# Nanobody design against a thiamine-binding protein domain

The starting nanobody covered a helical surface of its target, where proline, leucine and alanine side chains lay among glutamines and a glutamate. The target was a thiamine-binding protein domain-containing protein from Pseudomonadota, possibly a single domain of it. All structures and binding outcomes here were computed, and none was tested by experiment.

Target sequence: MSADLHLHELHMAHPSFSRSRRLRPAFLSLSLLACGAAWAQQAPSAVASPAPSRHMIAEIQVIPRPAGTSNDRYKHVDAAIAVIQGSGLKYEVHGLGTVIEGPPEKIWPLLQAVHQATLEAGAERNLSMIKVSSGAEPGGPRVDDLVRKFRK

Starting nanobody: EVQLVESGGGVVQPGGSLRLSCAASGFSIVAYYLYWYRQAAGIERELIASIGVAGKTKYVDSVKGRFTISRDNSENTMYLQMNSLRAEDTGLYYCAAGWVTSDSSSDPEDAAYWGQGTLVTVSS

Folding the sequences together gives this model.
């Protein structure tokens, strides 16, 4: 129950110096040019391939209430898994959760979206249990490298 | 820098089709609700379509059945497929991204990022 905001009236009232944010795009475009020029000079095609990104392994379990509907008992869980499936990241679904791996800048927003997907699908509440592992150096071990010797 | 950039606008005859793209840079669209707005000359900007983090879509009645919003999280891009275009579809089309609570997936006032717009003209 936040304070009521009447956006139409706010538009009329010129709090759009709060529009907000910004009649100052002119200043932002100057900043953009400076950054762009520096990186354009760096395009020293000497780099044949990009350096490996930092690698993160995550596991997420969603526990939505309810887990689904009477006609589709796991609808809300399945919605969360579908977000992972559409992410383009490598993943593996297990009985108590899903393991996902990739760069941290993709993993963190994905975890947030997976949690929210249960609520979007119709759950009244959701508990997510998340484990994350990352190293300080790029190129850390992959899930397959960690578990291969134990398969079969 | 955070940006949303629309492309794919142009001139098309009535009954034709266009596909608009909205590419995001500087942030990931994965955790955002995404929106398309349309502004015709002399009219306030109107929300015409939205898509949630799990792909739940909503449309205003005037475009329902003709327009399809979609998202490709792996390409960090949202699309609007516009079919059976009419003269009244002419206008400036904006994409937007917003962090939303469970009740605000279609609320245009929660948009955090906006594109500059791409012009669509439907004329014979």
């Amino acid at each position: 129950m936040s304070a009521d905001l009447h956006l139409h009236e706010l538009h009329m009232a010129h709090p759009s110096f709060s529009r907000s944010r910004r009649l100052r795009p002119a200043f932002l475009s100057l900043s953009l040019l400076a950054c762009g020029a520096a990186w354009a000079q760096q395009a020293p095609s000497a780099v044949a391939s990009p350096a490996p990104s930092r690698h993160m392994i995550a596991e997420i379990q969603v526990i939505p209430r309810p887990a689904g509907t009477s006609n589709d008992r796991y609808k809300h869980v399945d919605a969360a898994i579908a977000v992972i499936q559409g992410s383009g990241l490598k993943y593996e679904v297990h009985g108590l959760g899903t393991v996902i791996e990739g760069p941290p800048e993709k993993i963190w927003p994905l975890l947030q979206a997976v949690h929210q997907a249960t609520l979007e699908a119709g759950a009244e509440r959701n508990l997510s249990m998340i484990k994350v592992s990352s190293g300080a150096e790029p190129g850390g071990p992959r899930v397959d490298d960690l578990v291969r010797k134990f398969r079969k | 820098e955070v940006q949303l950039v629309e492309s794919g606008g142009g001139v098309v005859q009535p009954g034709g089709s266009l596909r608009l793209s909205c590419a995001a840079s500087g942030f990931s669209i994965v955790a955002y609700y995404l929106y398309w707005y349309r502004q015709a000359a002399g009219i306030e900007r109107e929300l015409i379509a939205s898509i949630g983090v799990a792909g739940k879509t909503k449309y205003v009645d005037s475009v329902k059945g003709r327009f399809t919003i979609s998202r490709d999280n792996s390409e960090n891009t949202m699309y609007l497929q516009m079919n059976s275009l009419r003269a009244e579809d002419t206008g400036l089309y904006y994409c937007a991204a917003g962090w939303v609570t469970s009740d605000s997936s279609s609320d245009p006032e929660d948009a955090a990022y906006w594109g500059q717009g791409t012009l669509v003209t439907v004329s014979s």

Numbering runs sequentially along each chain, without an antibody scheme. In the binder's CDR1, Ser28, Val30 and Ala31 gathered around target Pro109, while Tyr33 rested on target Glu120. In CDR2, Val53 and Ala54 lay against target Ala117 and made backbone hydrogen bonds to Glu120, which binder Lys56 also touched. From CDR3, Trp99 met target Gln112. A script chose the mutations and applied them to the baseline, the best design up to that point.

1. The first mutant had alanine in place of Glu109, a CDR3 residue with no stable target contact. Predicted affinity was essentially unchanged, and the starting design remained the baseline. The pose shifted, but the alanine also stayed off the target, suggesting that this charge mattered little to the interface.

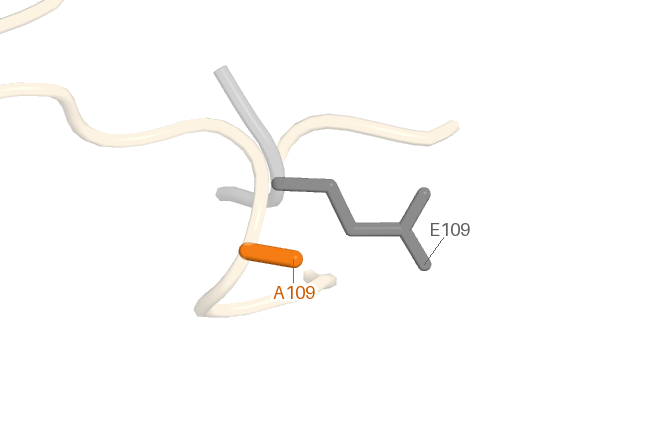
Alanine in place of binder Glu109, with the old binder overlaid on the new pose, the old side chain gray and the new one orange; target residues, blue in close-ups, were too distant to draw. These views use one predicted model apiece and draw its polar contacts as dashes; the text counts only contacts that most of the models share.

2. Asparagine in place of Gly52 in CDR2 was paired with aspartate in place of Thr101 in CDR3. The old residues had only grazed target Glu120 and Gln116, respectively. This mutant was a far poorer predicted binder and was dropped. It had no reliable pose. Asparagine may have crowded the loop beside Glu120, or aspartate may have been repelled by that glutamate, but neither mutation was tried alone.

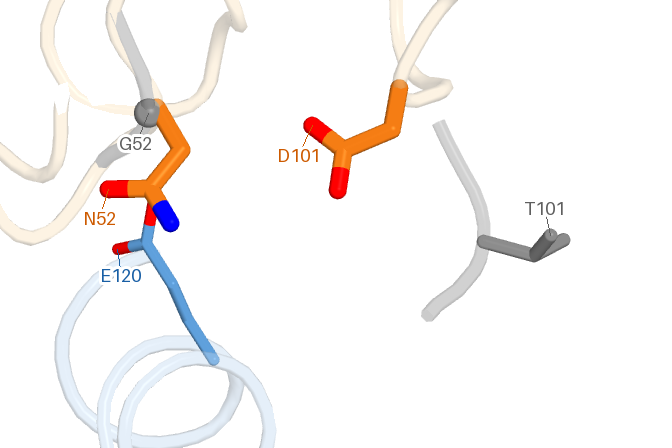
Asparagine in place of Gly52 and aspartate in place of Thr101, overlaid on the earlier pose with target Glu120.

3. CDR1 received isoleucine in place of Val30, which had packed against target Pro109 and Leu110. The mutation was predicted to leave binding much as it was, and valine stayed. In a shifted pose, isoleucine kept those contacts and also reached target Val83 and Ser87. The patch apparently had room for a larger hydrophobic side chain without rewarding it.

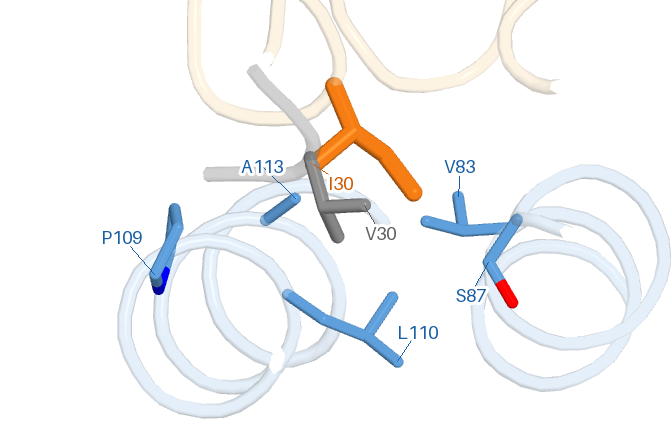
Isoleucine in place of Val30, with target Val83, Ser87, Pro109, Leu110 and Ala113.

4. This mutant carried leucine in place of Ala31 in CDR1 and leucine in place of Trp99 in CDR3. Both old residues had touched target Gln112, and the alanine had also met target Pro109. Predicted affinity was lower, so neither mutation was kept. The complex could not be modelled with confidence. Leucine may have been too bulky for the alanine's space, although either mutation could have been responsible.

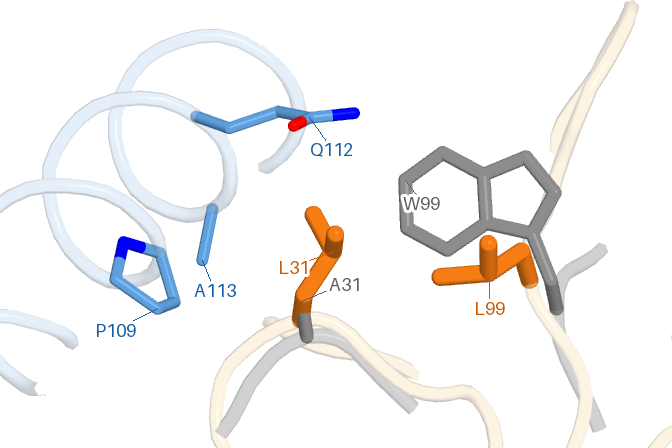
Leucines in place of Ala31 and Trp99, with target Pro109, Gln112 and Ala113.

5. Glutamine in place of Trp99 removed the aromatic ring that had rested on target Gln112. The mutation was predicted to strengthen binding, and this mutant became the baseline. Glutamine made no lasting contact itself, but the binder moved. Its Val30 left target Pro109 and Leu110 for Val83, Gly86 and Ser87, and its Val53 came off target Gln116. Losing the bulky ring may have let the nanobody settle more favorably on the helices.

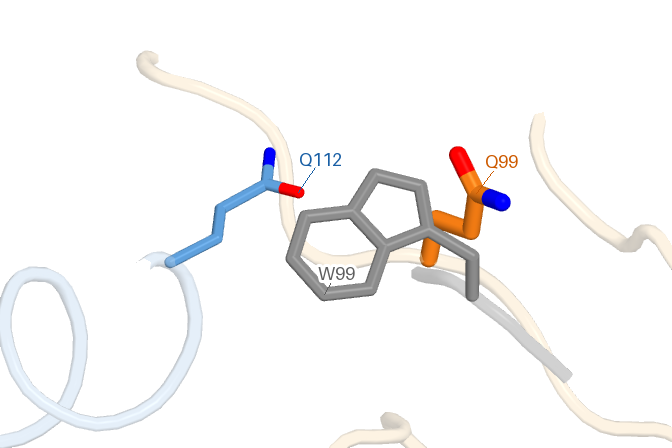
Glutamine in place of Trp99, with target Gln112.

6. Asparagine in place of Val30 came with histidine in place of Lys56. The valine had covered target Val83, Gly86 and Ser87, while the lysine had lain against target Glu120 and made a backbone hydrogen bond to it. The result was a poorer predicted binder, and the baseline stood. In a shifted pose, histidine preserved the lysine's contacts. Asparagine still touched Gly86 and Ser87 but traded packing on Val83 for a hydrogen bond to its backbone. Burying a polar amide may have cost more than that bond returned, though an effect of histidine could not be excluded.

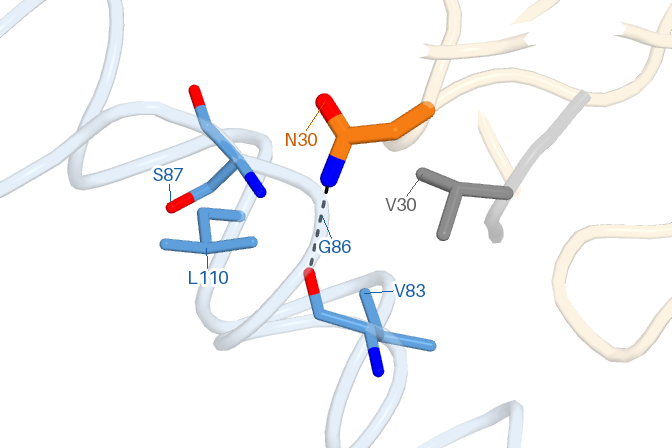
Asparagine in place of Val30, with target Val83, Gly86, Ser87 and Leu110.

7. The next mutant had aspartate in place of Ala112, a CDR3 residue that had made no persistent target contact. Predicted affinity stayed about level, and the mutation was not adopted. The binder took a different pose, in which the aspartate likewise found no partner, so the added charge seemed to offer nothing.

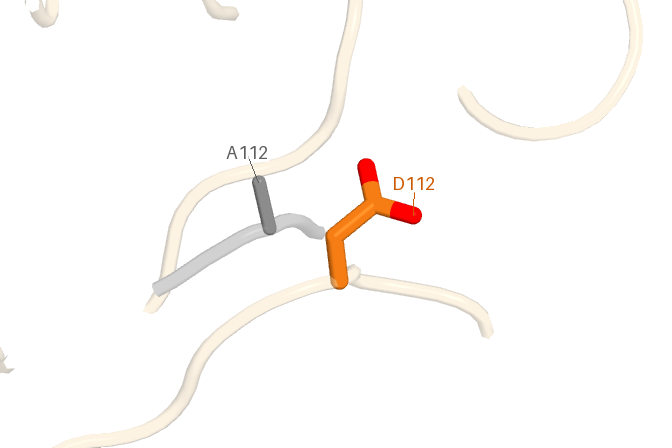
Aspartate in place of binder Ala112, with no target residue near enough to draw.

8. CDR3 took valine in place of Thr101, aspartate in place of Ser102 and tyrosine in place of Ser104. Thr101 and Ser102 had brushed target Gln116, whereas Ser104 had no regular contact. Together the mutations were predicted to weaken binding, and they were discarded. The pose shifted, and none of the new side chains held on to the target. The small hydroxyl-bearing residues may have suited this loop better, but the contacts did not single out a cause.

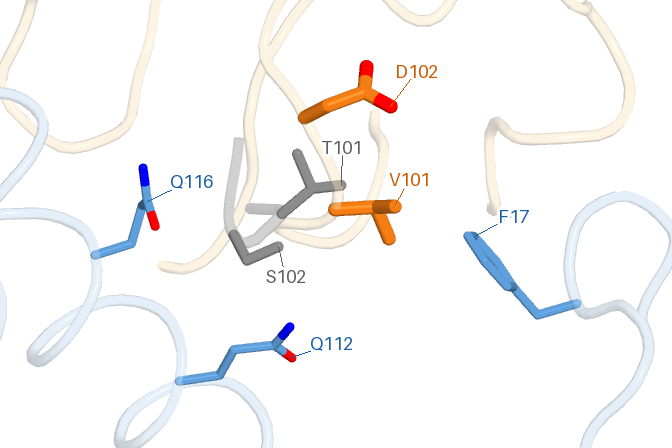
Valine in place of Thr101 and aspartate in place of Ser102, with target Phe17, Gln112 and Gln116.

9. Threonine in place of Ser28 in CDR1 was combined with isoleucine in place of Ala111 in CDR3. The serine had lightly touched target Ser87, and the alanine had no stable contact. Predicted affinity was higher, and both mutations entered the baseline. As the pose shifted, threonine packed against Ser87 and binder Gly55 gained a backbone hydrogen bond to target Glu120. Threonine's extra methyl group plausibly improved the fit, although isoleucine, still off the target, could have helped indirectly.

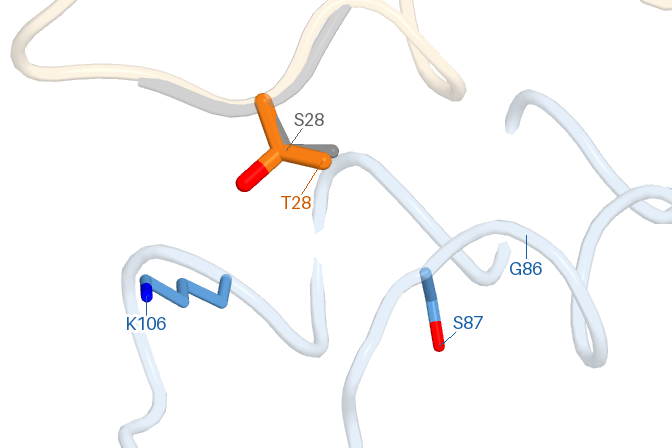
Threonine in place of Ser28, with target Gly86, Ser87 and Lys106 and the old binder overlaid on the new pose.

10. This mutant had alanine in place of Ser106 and aspartate in place of Ala112, at CDR3 positions that had not steadily engaged the target. It was a poorer predicted binder and was set aside. The nanobody adopted a different pose, with the aspartate forming a salt bridge to target Arg22, outside the helical site. That charge pair apparently did not make up for leaving the earlier arrangement.

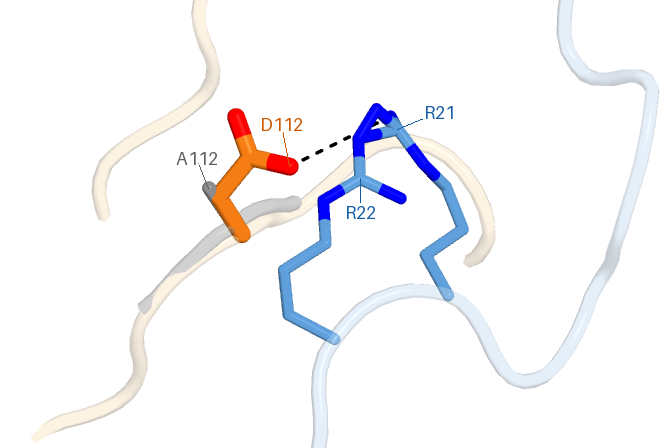
Aspartate in place of binder Ala112, with target Arg21 and Arg22 and the old binder overlaid on the new pose.

11. Aspartate in place of Ala112 was then tried alone on the same baseline, where the alanine lacked a target partner. Predicted affinity was lower, and alanine was retained. The aspartate made no stable contact, but binder Val30 slid from target Val83, Gly86 and Ser87 back to Pro109 and Leu110, and binder Thr28 also met Pro109. Since the same mutation had been neutral in mutant 7, its effect probably depended on the surrounding sequence and pose.

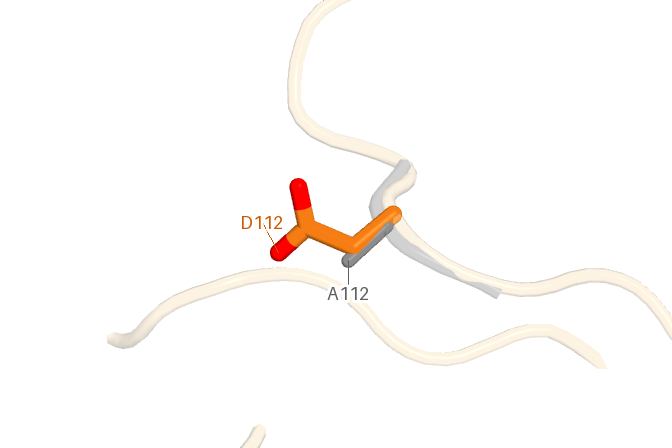
Aspartate in place of binder Ala112, with the old binder overlaid on the new pose and no target residue within drawing range.

12. Histidine in place of Thr28 accompanied leucine in place of Val53. The threonine had touched target Ser87, and the valine had sat on target Ala113 and Ala117, with a backbone hydrogen bond to Glu120. The pair was predicted to weaken binding greatly and was rejected. Histidine lay against target Lys106 and Pro109, while leucine kept Ala113 and the hydrogen bond but exchanged Ala117 for Gln116. Binder Val30 again retreated to target Pro109 and Leu110. One or both larger side chains may have pushed the nanobody out of position.

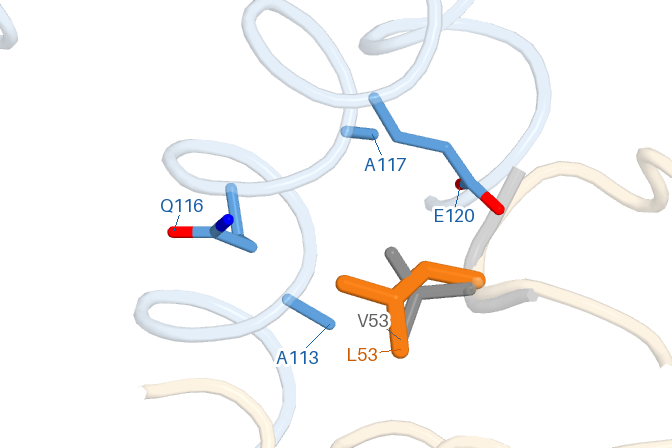
Leucine in place of Val53, with target Ala113, Gln116, Ala117 and Glu120 and the old binder overlaid on the new pose.

13. CDR2 received aspartate in place of Ala54, which had packed against target Ala117 and Glu120 and made a backbone hydrogen bond to the latter. Predicted affinity was far lower, and the baseline was kept. No dependable pose emerged. The likely reason was that a larger, negatively charged side chain had entered a snug site beside the glutamate's own negative charge.

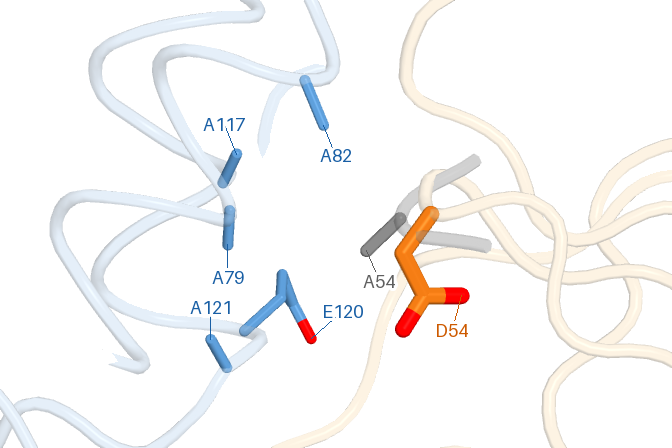
Aspartate in place of Ala54, with target Ala79, Ala82, Ala117, Glu120 and Ala121.

14. This mutant combined phenylalanine in place of Ile29 in CDR1 with glutamate in place of Gly98 and alanine in place of Ser106 in CDR3. None of the old residues had consistently touched the target. It was a better predicted binder and became the baseline. The new residues made no steady contacts either, but in the shifted pose binder Asp103 formed a hydrogen bond to target Gln116. Binder Val53 lost target Ala113, and binder Val100 lost target Gln112. Altered loop shape was a possible explanation, with no single mutation identifiable as the cause.

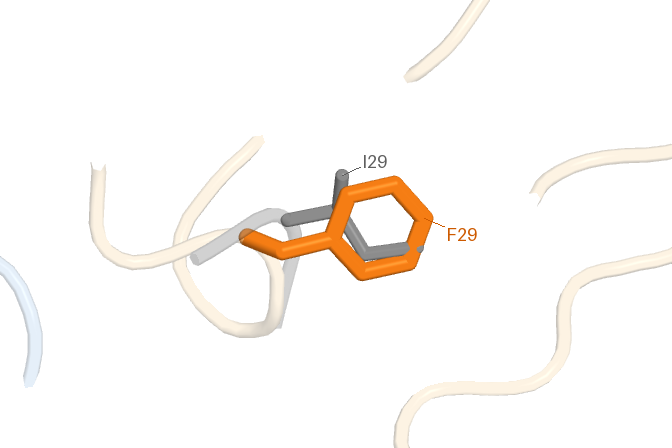
Phenylalanine in place of Ile29, with no target residue close enough to show.

15. Serine in place of Gly55, isoleucine in place of Val100 and serine in place of Asp103 were introduced together. The glycine had made a backbone hydrogen bond to target Glu120, the valine had covered target Ala113 and Gln116, and the aspartate had hydrogen-bonded to Gln116. The combination was predicted to weaken binding and was not carried forward. Ser55 only skimmed Glu120, and Ser103 lost contact. Isoleucine added target Gln112, binder Val53 reached Gln116, and binder Gly52 gained a backbone hydrogen bond to Glu120. These gains may not have offset losing glycine's flexibility in CDR2, though the mutations were not separated.

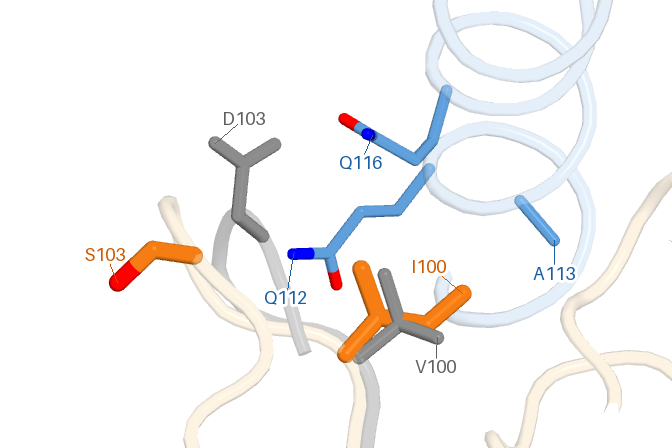
Isoleucine in place of Val100 and serine in place of Asp103, with target Gln112, Ala113 and Gln116 and the old binder overlaid on the new pose.

16. CDR3 took alanine in place of Ser102 and serine in place of Asp103. Ser102 had grazed target Gln116, and Asp103 had hydrogen-bonded to it. Predicted affinity was about the same, leaving the baseline as it was. After a shift in pose, both new residues only brushed Gln116. The hydrogen bond therefore seemed dispensable, which pointed toward position 55 or 100 as the source of the loss in mutant 15.

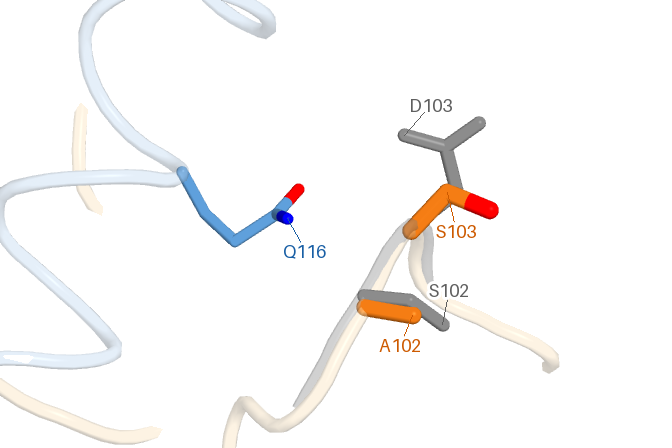
Alanine in place of Ser102 and serine in place of Asp103, with target Gln116 and the old binder overlaid on the new pose.

The best design overall was mutant 14, a far better predicted binder than the starting nanobody, with an interface modelled at moderate confidence. It differed from the start by carrying Thr28, Phe29, Glu98, Gln99, Ala106 and Ile111. Most of these had no steady target contact, so much of the predicted gain probably came from how the loops were positioned.

Final nanobody: EVQLVESGGGVVQPGGSLRLSCAASGFTFVAYYLYWYRQAAGIERELIASIGVAGKTKYVDSVKGRFTISRDNSENTMYLQMNSLRAEDTGLYYCAAEQVTSDSSADPEDIAYWGQGTLVTVSS

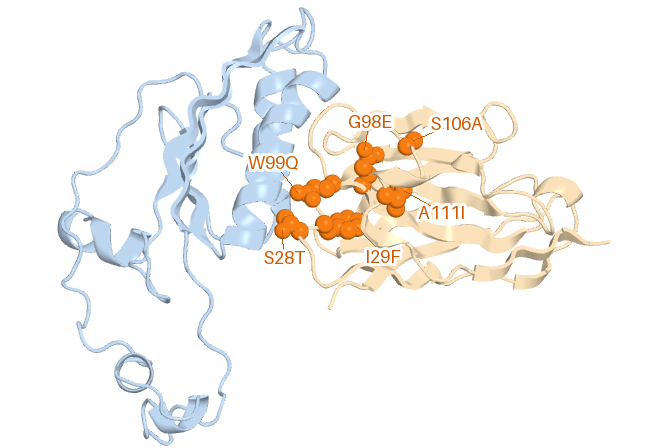
The final complex, with the target pale blue, the binder pale orange and the side chains that differed from the start as orange spheres.

Against this target, the predictions favored a compact CDR2 that offered backbone hydrogen bonds from positions 53 to 56 to target Glu120. Small hydrophobic Val53 and Ala54 lay on target Ala117, with glycine retained at 55. In CDR1, they favored a hydrophobic residue such as valine at 30, seated on target Val83, Gly86 and Ser87, and a small one at 31 against target Pro109. Framework Asn73 on target Gly86 and CDR3 Val100 on target Ala113 and Gln116 completed the packing, while the hydrogen bond from binder Asp103 appeared optional. Glutamine was preferred to tryptophan at binder position 99.

The clearest thing to avoid in the predictions was aspartate at binder position 54, beside target Glu120, and aspartate at binder position 112 was neutral at best. Combined mutants also argued, less firmly, against a polar residue at 30 and larger side chains at 31, 52, 53 and 55. Extra contacts alone did not reliably raise predicted affinity.